# An antibody Fv on a bacterial VOC family protein: reading the interface one mutation at a time

Target, a VOC family protein from bacteria: MTSSLRHLSAISLFVEDVAVAKRFYQNVFGAETIFEDEVSAALRFDNFILNLLHVGSAGEIIEPDQPGARNAGSRFQLSVWIDDVDAVCARLAEHGVTLLAGPKDRPWGKRTANFVDPAGHSWEVAQVIATAQN
Starting antibody Fv, VH and VL: VH: EVQLLESGGGLVQPGGSLRLSCAASGFTISNKIMSWVRQAPGKGLEWVSAISDDFPEPYYADSVKGRFTISRDNSKNTLYLQMNSLRAEDTAVYYCARHVFLGGYHDVLWGRGTLVTVSS VL: QSVLTQPPSVSAAPGQKVTISCSGSSSKKPLRSVSWYQQLPGTAPKLLIYDSKKRPSGIPDRFSGSKSGTSATLGITGLQTGDEADYYCGTFDFLQLVQVFGGGTKLTVL

Here is the predicted structure of the unmutated complex.
């Protein structure tokens, strides 16, 4: 097998409450849990593993760095590109997800909405608007 | 019955090769973490190699990297360990194991083990 | 990954209690979930404790586990001669797909 630096295998999100975060990704994203222990849960996405790791255990994998404080603001955003952002936003609302912005058309040719997970990690759902980019 | 049965062990000279098999019954090995764990005579347990459908590459212990290859055939429900360039320190009982880590529940199913003896 | 340190042996009389320790190599890195395995002479290991303190079905409650920071403890009360075995602690790193075992502790029931 060949490894590539352009192929992500996993994303680790540091969370204060693993069980709450796990249920959010199970319910909102429909992601299957594939591993669990007292400090972590791993969920299958189609193209990577989402690793939810308790912040108290994060130091082991980022040493000598430390995890950021919950109130430090966003330093990254995860995006999923989907066919119908309005339908997805309706389903997000059914799961109790409050959108921070959108859905709305952006000048770069996408209709987007954004929200945060229970630990404050930023997500975007986005639909390509063909008339603006083609 | 849920079980793992290893085979393919035996006596081999240094530099030789062996292929171990582990047949699973009562469950499917797809979507499981499968591993080989060895135990040299009078010694402790050593995690030799592991494989999962969710990972692009298997794990290998440094002591076997480049010499051993773990693989599986999901259609035959069988795990394999190809052992090349065998050395005396590879002499051990080799266990196949299945690991479940879900829902706050952990379980490890072990095979009976197969003995590999590497000597001249 | 980390080395797990166990005492090489412990002993106690039938009916007494014994503890077996398992320590990580760093005081700054908490242990992950700890498992404990019992290996009776001539047999494959058997899972005794998982997730640091939980027992699989069929394991009696005289076996217990705890974890505090960088160390874990297996406790056995009401010791029986059939408990004579080697005991291994272990931690599992899912993203690296690796189990680390302690060196093992031989329990002798006198």
């Amino acid at each position: 097998m060949t490894s590539s630096l352009r192929h992500l295998s996993a994303i680790s999100l540091f969370v204060e409450d693993v069980a709450v975060a796990k249920r959010f990704y199970q319910n909102v994203f429909g992601a299957e849990t594939i591993f669990e222990d007292e400090v972590s849960a791993a969920l299958r996405f189609d193209n990577f593993i989402l690793n939810l790791l308790h912040v108290g255990s994060a130091g082991e994998i980022i040493e000598p760095d430390q995890p950021g404080a919950r109130n430090a603001g966003s330093r990254f955003q995860l995006s999923v590109w989907i066919d119908d952002v309005d339908a997805v936003c309706a389903r997000l609302a059914e799961h109790g997800v409050t959108l921070l912005a959108g859905p709305k058309d952006r000048p770069w040719g996408k209709r987007t909405a954004n929200f945060v997970d229970p630990a404050g990690h930023s997500w975007e759902v986005a639909q390509v608007i063909a008339t603006a980019q083609n | 019955e849920v079980q793992l049965l290893e085979s393919g062990g035996g006596l081999v000279q240094p530099g030789g090769s062996l292929r171990l098999s582990c047949a699973a019954s009562g469950f499917t090995i797809s979507n499981k973490i499968m591993s080989w764990v060895r135990q040299a005579p009078g010694k402790g347990l050593e995690w030799v190699s592991a494989i999962s459908d969710d990972f692009p590459e298997p794990y290998y212990a440094d002591s076997v990297k480049g010499r051993f290859t773990i693989s599986r055939d999901n259609s035959k429900n069988t795990l394999y360990l190809q052992m090349n360039s065998l050395r005396a320190e590879d002499t051990a009982v080799y266990y196949c194991a299945r690991h479940v880590f879900l829902g706050g529940y952990h379980d490890v199913l072990w095979g009976r083990g197969t003995l590999v003896t590497v000597s001249s | 990954q980390s080395v797990l340190t166990q005492p090489p042996s412990v002993s106690a009389a039938p009916g007494q209690k014994v503890t077996i320790s398992c320590s990580g190599s760093s005081s700054k890195k908490p242990l992950r979930s700890v498992s404990w395995y019992q290996q009776l002479p001539g047999t494959a290991p058997k899972l005794l404790i998982y997730d640091s303190k939980k027992r699989p079905s069929g394991i009696p409650d005289r076996f217990s586990g705890s974890k505090s920071g960088t160390s874990a403890t297996l406790g056995i009360t009401g010791l029986q001669t059939g408990d004579e075995a080697d005991y291994y602690c272990g931690t599992f790193d899912f993203l690296q797909l690796v189990q680390v075992f302690g060196g093992g502790t031989k329990l002798t029931v006198l």

Every structure and every change in binding described here is a computational model's prediction, not something observed in an experiment. Residues are numbered sequentially along each chain as shown, so antibody numbering schemes don't apply.

The centre of the site is a target strand running through T33, I34, F35, E36 and D37 into the loop residue E38. Neighbouring strands supply A42, R44, I49 and N51, while E60 (helix) and E63 (loop) add acidic groups at one side. The site is therefore a greasy patch with a lot of negative charge around it and one notable positive charge, R44.

In the starting model, VH covers the strand with CDR-H3: F101 and L102 touch the hydrophobic residues, and G103 and H106 hydrogen-bond to target E36. In CDR-H2, VH D54 forms a salt bridge with target R44. VL brings F92, F94 and L95 to the greasy patch, K29 and R32 to target E63 and E60, and D51, S52 and K67 to target E38.

Each step below changes the parent sequence, meaning the best design so far.

## CDR-H3 over the central strand

Step 1 makes two VH mutations in CDR-H3, L102E and G103V. Together they are predicted to be neutral, and the parent sequence stays. In the parent, VH L102 lies against target T33 and I34, and the backbone of VH G103 hydrogen-bonds to target E36. In the variant, E102 has no lasting contact and V103 touches E36 instead. The new valine contact may offset some of what is lost, but the pair can't be separated.

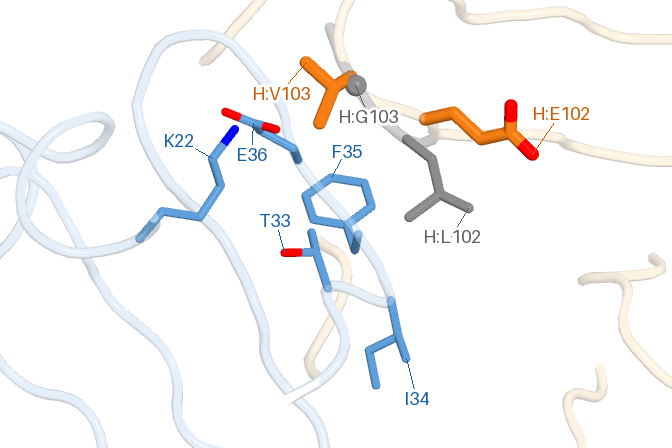
VH L102E and G103V beside target T33, I34, F35 and E36, with the old side chains gray, the new ones orange and the target's residues blue. Each close-up shows one of several predicted models, with close polar atoms joined by dashes; some don't hold up in repeat predictions, and the text doesn't count them.

Step 2 combines VH E57S and F101L with VL D51I and S52Q. Predicted affinity is far lower, so the parent sequence stays. Before the change, VH E57 touches target M1, VH F101 sits on target F35 and pairs backbone to backbone with E36, and VL D51 and S52 both hydrogen-bond to E38. The model finds no reliable placement for the variant, so its contacts can't be read. One plausible factor is D51I, since isoleucine's side chain cannot hydrogen-bond, but four mutations share this result.

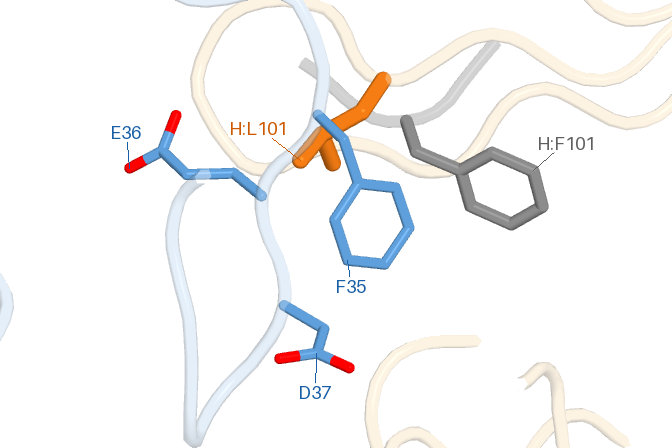
VH F101L, laid onto the earlier design's pose, near target F35, E36 and D37.

Step 3 pairs VH H106K with VL F94V, and the result is far inferior by the score. The parent sequence is kept. VH H106 uses its side chain to hydrogen-bond to the backbone of target E36 and also touches D37. VL F94 fills a pocket of contacts with target I34, F35, A42 and I49. The variant's binding mode is not predicted with confidence. Valine is much smaller than phenylalanine and probably covers less of that greasy surface, though H106K could contribute just as well.

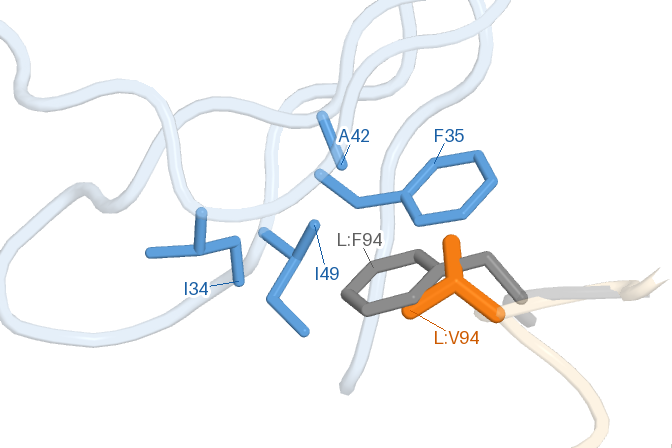
VL F94V near target I34, F35, A42 and I49.

Step 4 is a single VH mutation in CDR-H3, G104D. It is predicted to be beneficial, and the variant becomes the new parent sequence. The contacts don't explain why: G104 only grazes target E36, and D104 has no lasting contact with the target at all. An effect on the loop itself is possible, but nothing here shows it.

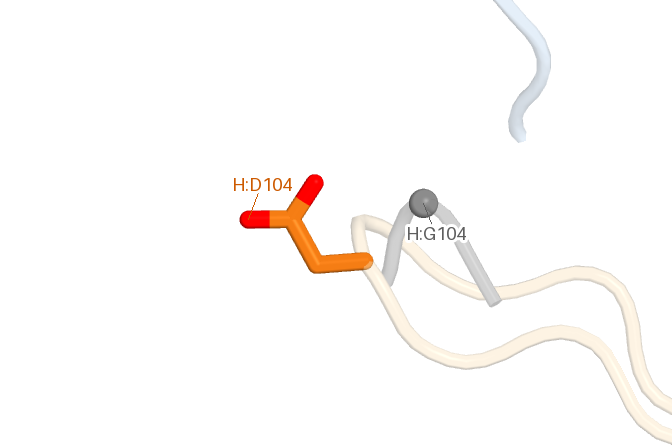
VH G104D, with no target residue close enough to be drawn.

## The light-chain loops

Step 5 changes one residue in VL CDR-L3, L95A. The mutation is predicted to be strongly deleterious, and the parent sequence stands. VL L95 rests against target N51, and the model gives no trustworthy pose once it is alanine. Since this is the only change, the loss belongs to this position. The likely reason is size, as alanine is too short to fill the space leucine occupies.

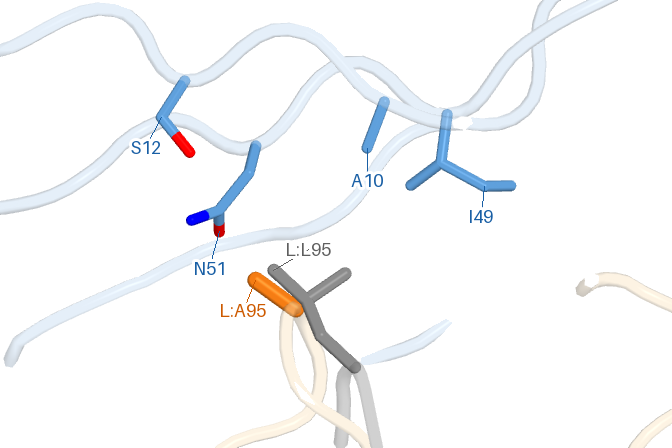
VL L95A near target A10, S12, I49 and N51.

Step 6 joins VH N31L to three VL mutations, K29T, R32I and D51E. The modelled interaction gets much weaker, and the parent sequence is retained. In this parent, VL R32 forms a salt bridge with target E60, VL D51 hydrogen-bonds to the backbone of E38, VH N31 is only marginally in touch with R44, and VL K29 has no stable partner. The variant's pose is too uncertain to compare. R32I removes a positive charge facing an acidic residue, which probably hurts, but the test doesn't isolate it.

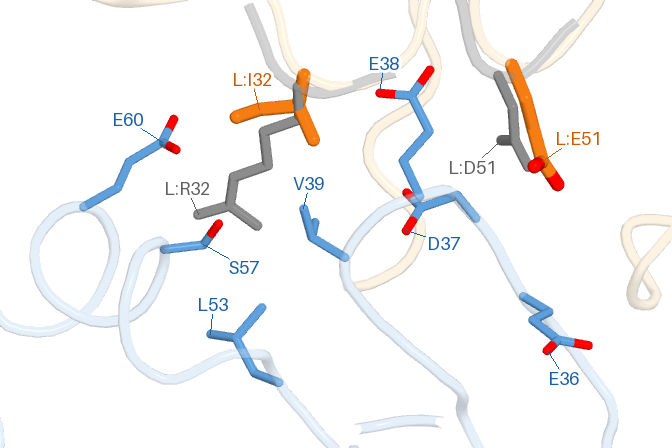
VL D51E and R32I near target E36, D37, E38, V39 and E60.

Step 7 returns to VL position 94 with F94S alone. It is predicted to be highly damaging, so the parent sequence remains. Phenylalanine here meets target I34, F35, A42 and I49, and with serine the model no longer settles on a dependable arrangement. Serine is small and polar, a poor match for a hydrophobic surface. Because nothing else changes, this result ties the loss directly to F94.

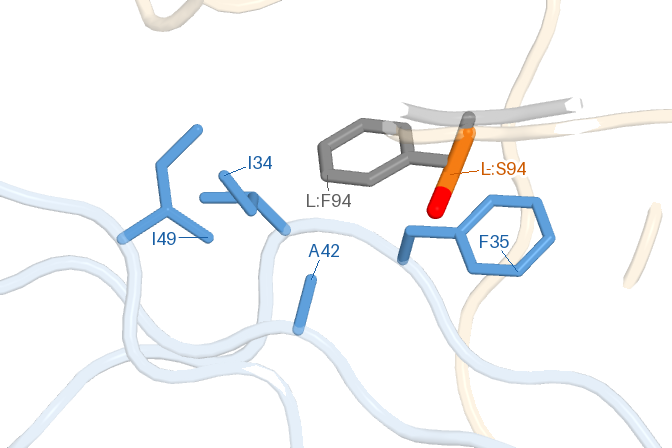
VL F94S near target I34, F35, A42 and I49.

## Back to position 101 in CDR-H3

Step 8 combines VH F101V with VL K29V. Predicted affinity is much lower, and the parent sequence is unchanged. This time the pose can be read. V101 still touches target F35 and E36, but the backbone pairing with E36 is gone. VH L102 also loses T33 and I34, and VH H106 loses its hydrogen bond to the E36 backbone. VL V29 gains only a contact with E60. The damage probably comes from CDR-H3 losing its hold on the strand, although K29V can't be excluded.

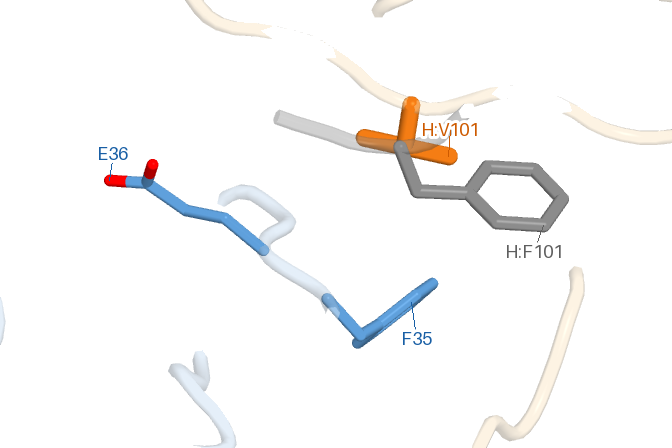
VH F101V near target F35 and E36.

Step 9 makes two VH mutations, F55I in CDR-H2 and F101S in CDR-H3. The double variant is superior by the score and becomes the parent sequence. S101 keeps both the contact with target F35 and the backbone pairing with E36, and its side chain adds a hydrogen bond to the E36 backbone. I55 has a weaker hold on target I49 than F55 had. Elsewhere, VH I33 now reaches F35 and VL L95 reaches A10, while VH H106 loses its contacts with E36 and D37. Serine's hydroxyl offers a hydrogen bond that phenylalanine, leucine and valine cannot, which may help, but the gain belongs to the pair.

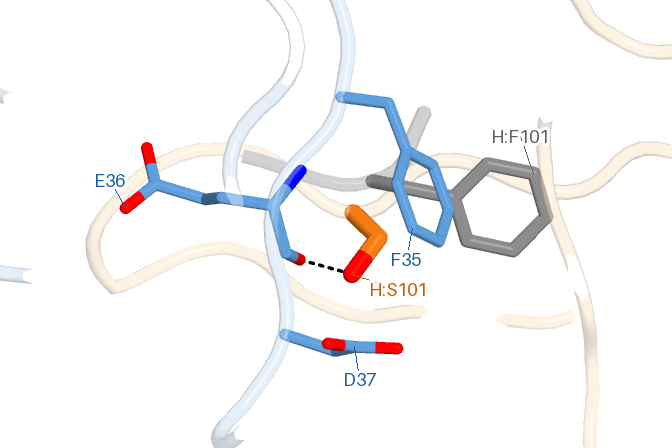
VH F101S near target F35, E36 and D37.

Step 10 brings together VH N31E and E57T with VL S33Y and F94Y. The set is predicted to be severely deleterious, and the parent sequence holds. VL F94 now touches target I34, F35 and A42, VL S33 lies along D37 and E38, and VH E57 meets M1. No credible pose emerges for the variant. Tyrosine at VL 94 keeps the ring but puts a polar hydroxyl near a greasy surface, a possible cost that can't be told apart from the other three changes.

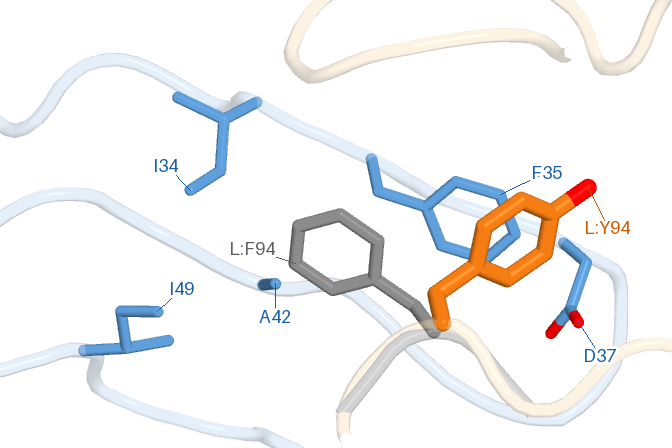
VL F94Y, laid onto the earlier design's pose, near target I34, F35, D37, A42 and I49.

Step 11 changes VH S101N and L102I together with VL S52Y and L95T. The outcome is a far weaker modelled interaction, and the parent sequence stays in place. The residues replaced include S101 with its E36 hydrogen bonds, L102 on target T33 and I34, S52 bonded to E38, and L95 against A10, I49 and N51. The variant's placement is again unreliable. Threonine at VL 95 is shorter and more polar than leucine, which fits the loss seen with alanine there, but the blame is shared among four mutations.

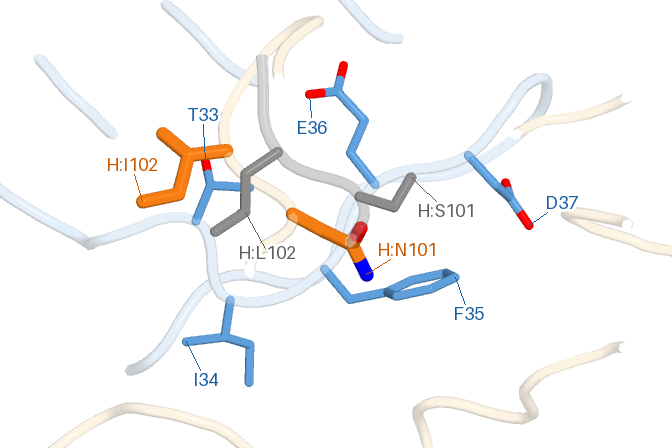
VH S101N and L102I near target T33, I34, F35, E36 and D37.

## Charge at the edges of the site

Step 12 is the single VL mutation D93R in CDR-L3. It is predicted to be tolerated, with no real change, and the parent sequence is kept. D93 has no stable contact, whereas R93 forms a salt bridge with target E60. At the same time, the backbone hydrogen bond from VL S52 to E38 disappears. The gain and the loss may roughly cancel.

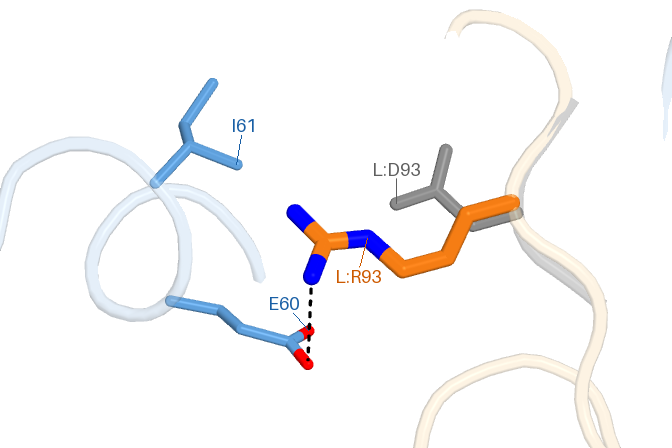
VL D93R near target E60 and I61.

Step 13 tests VH D54P in CDR-H2 by itself. Predicted affinity falls sharply, and the parent sequence remains. VH D54 touches target I34 and forms a salt bridge with R44, and the model has no confidence in where the proline variant sits. Proline has neither a charge for R44 nor a long side chain to reach it, which is the likely problem.

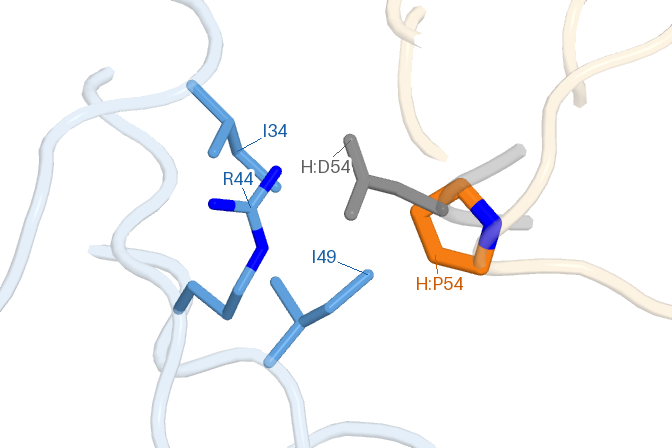
VH D54P, laid onto the earlier design's pose, near target I34, R44 and I49.

Step 14 is VL K28L in CDR-L1, again alone. It is predicted to be very damaging, so the parent sequence is not replaced. The contacts don't account for this, because K28 has no lasting contact with the target and the variant has no pose worth interpreting. Losing a positive charge near the acidic E60 and E63 is a possible clue, no more.

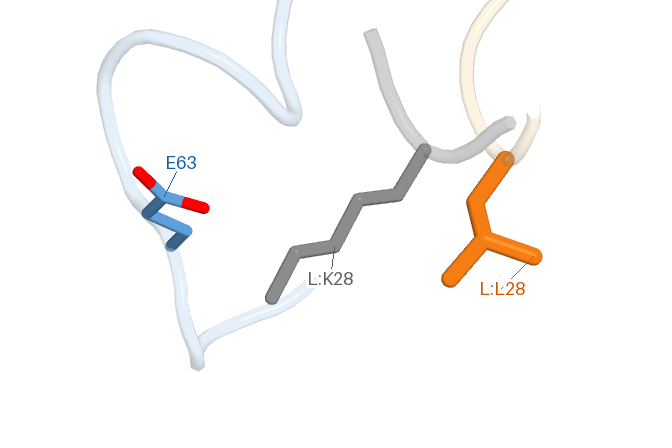
VL K28L, laid onto the earlier design's pose, near target E63.

## CDR-H2 and the grip on E38

Step 15 combines VH I55V and E57H with VL V34N and S52N. The variant is far inferior by the score, and the parent sequence stays. Some contacts survive: H57 still touches target M1 and adds a hydrogen bond to S3, and N52 keeps one hydrogen bond to E38. However, the backbone hydrogen bond from VL position 52 is lost, along with the VL S33 contact and the VL K67 salt bridge, all three to E38. A weaker grip on E38 is the probable cause, without showing which mutation starts it.

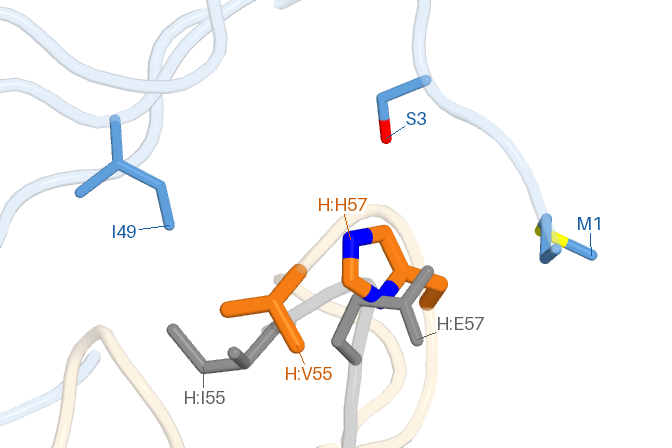
VH E57H and I55V near target M1, S3 and I49.

Step 16 is VL V34I in CDR-L1. It is predicted to be neutral, and the parent sequence is kept. V34 is at the margin of the interface, just within reach of target E38, and I34 loses even that. Both side chains are hydrophobic and similar in size, so little change is unsurprising.

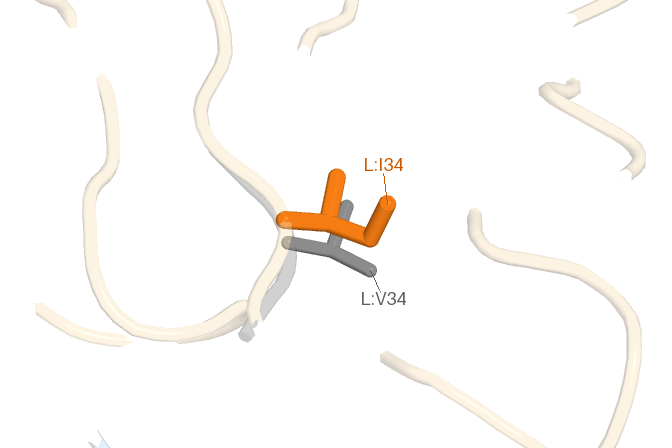
VL V34I, with no target residue close enough to be drawn.

Step 17 joins VH D54Y and H99K with VL S33A and D93R. The combination is predicted to be advantageous and becomes the parent sequence. Y54 gives up the salt bridge but still touches target I34 and R44. K99 comes just within range of F35, A33 keeps serine's contacts with D37 and E38, and R93 forms its salt bridge with E60. D93R alone is neutral in step 12, so the gain probably depends on the other mutations or on the combination. Tyrosine's large aromatic side chain, which can reach R44 without a charge, is one candidate.

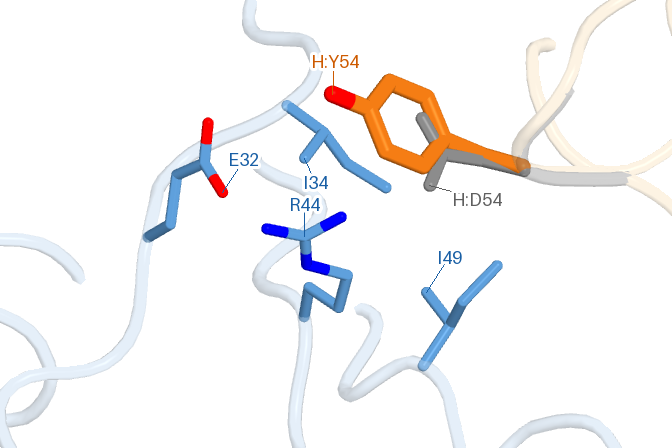
VH D54Y near target E32, I34, R44 and I49.

## The final design

The variant from step 17 is the best overall, and its predicted affinity is far higher than that of the starting design. It carries D54Y, F55I, H99K, F101S and G104D in VH, and S33A and D93R in VL.

Final Fv, VH and VL: VH: EVQLLESGGGLVQPGGSLRLSCAASGFTISNKIMSWVRQAPGKGLEWVSAISDYIPEPYYADSVKGRFTISRDNSKNTLYLQMNSLRAEDTAVYYCARKVSLGDYHDVLWGRGTLVTVSS VL: QSVLTQPPSVSAAPGQKVTISCSGSSSKKPLRAVSWYQQLPGTAPKLLIYDSKKRPSGIPDRFSGSKSGTSATLGITGLQTGDEADYYCGTFRFLQLVQVFGGGTKLTVL

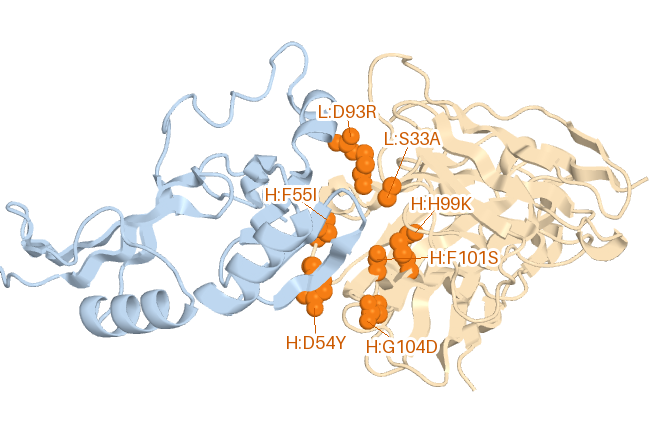
The whole final complex, with the target pale blue, the binder pale orange and the side chains that differ from the start shown as orange spheres.

## What this target wants from a binder

The predictions favor a hydrophobic core from VL CDR-L3. Position 94 wants phenylalanine: serine alone is very damaging, and valine and tyrosine appear only in combinations that fare equally badly. Position 95 wants leucine, since alanine alone is very damaging and threonine fails in company.

In VH CDR-H3, the predictions favor a residue at 101 that keeps the backbone pairing with target E36. Serine does so and adds a side-chain hydrogen bond, though its benefit is only seen together with F55I. Leucine, valine and asparagine all occur in much weaker combinations. Position 102 is less clear, because losing its leucine costs little in step 1.

At VH 54, the side chain should reach target R44. Aspartate does it by charge and tyrosine by contact, while proline is best avoided.

Around target E38, E60 and E63, positive and hydrogen-bonding VL side chains look suitable: K29, R32, K67, S52 and, neutral on its own, R93. K28 also appears worth keeping, for reasons the contacts don't show. This is not a rule against every acid, since VH G104D is predicted to help and VL D51 hydrogen-bonds to the E38 backbone. The clearest things to avoid are shrinking the greasy VL residues and disturbing several contacts with the central strand at once.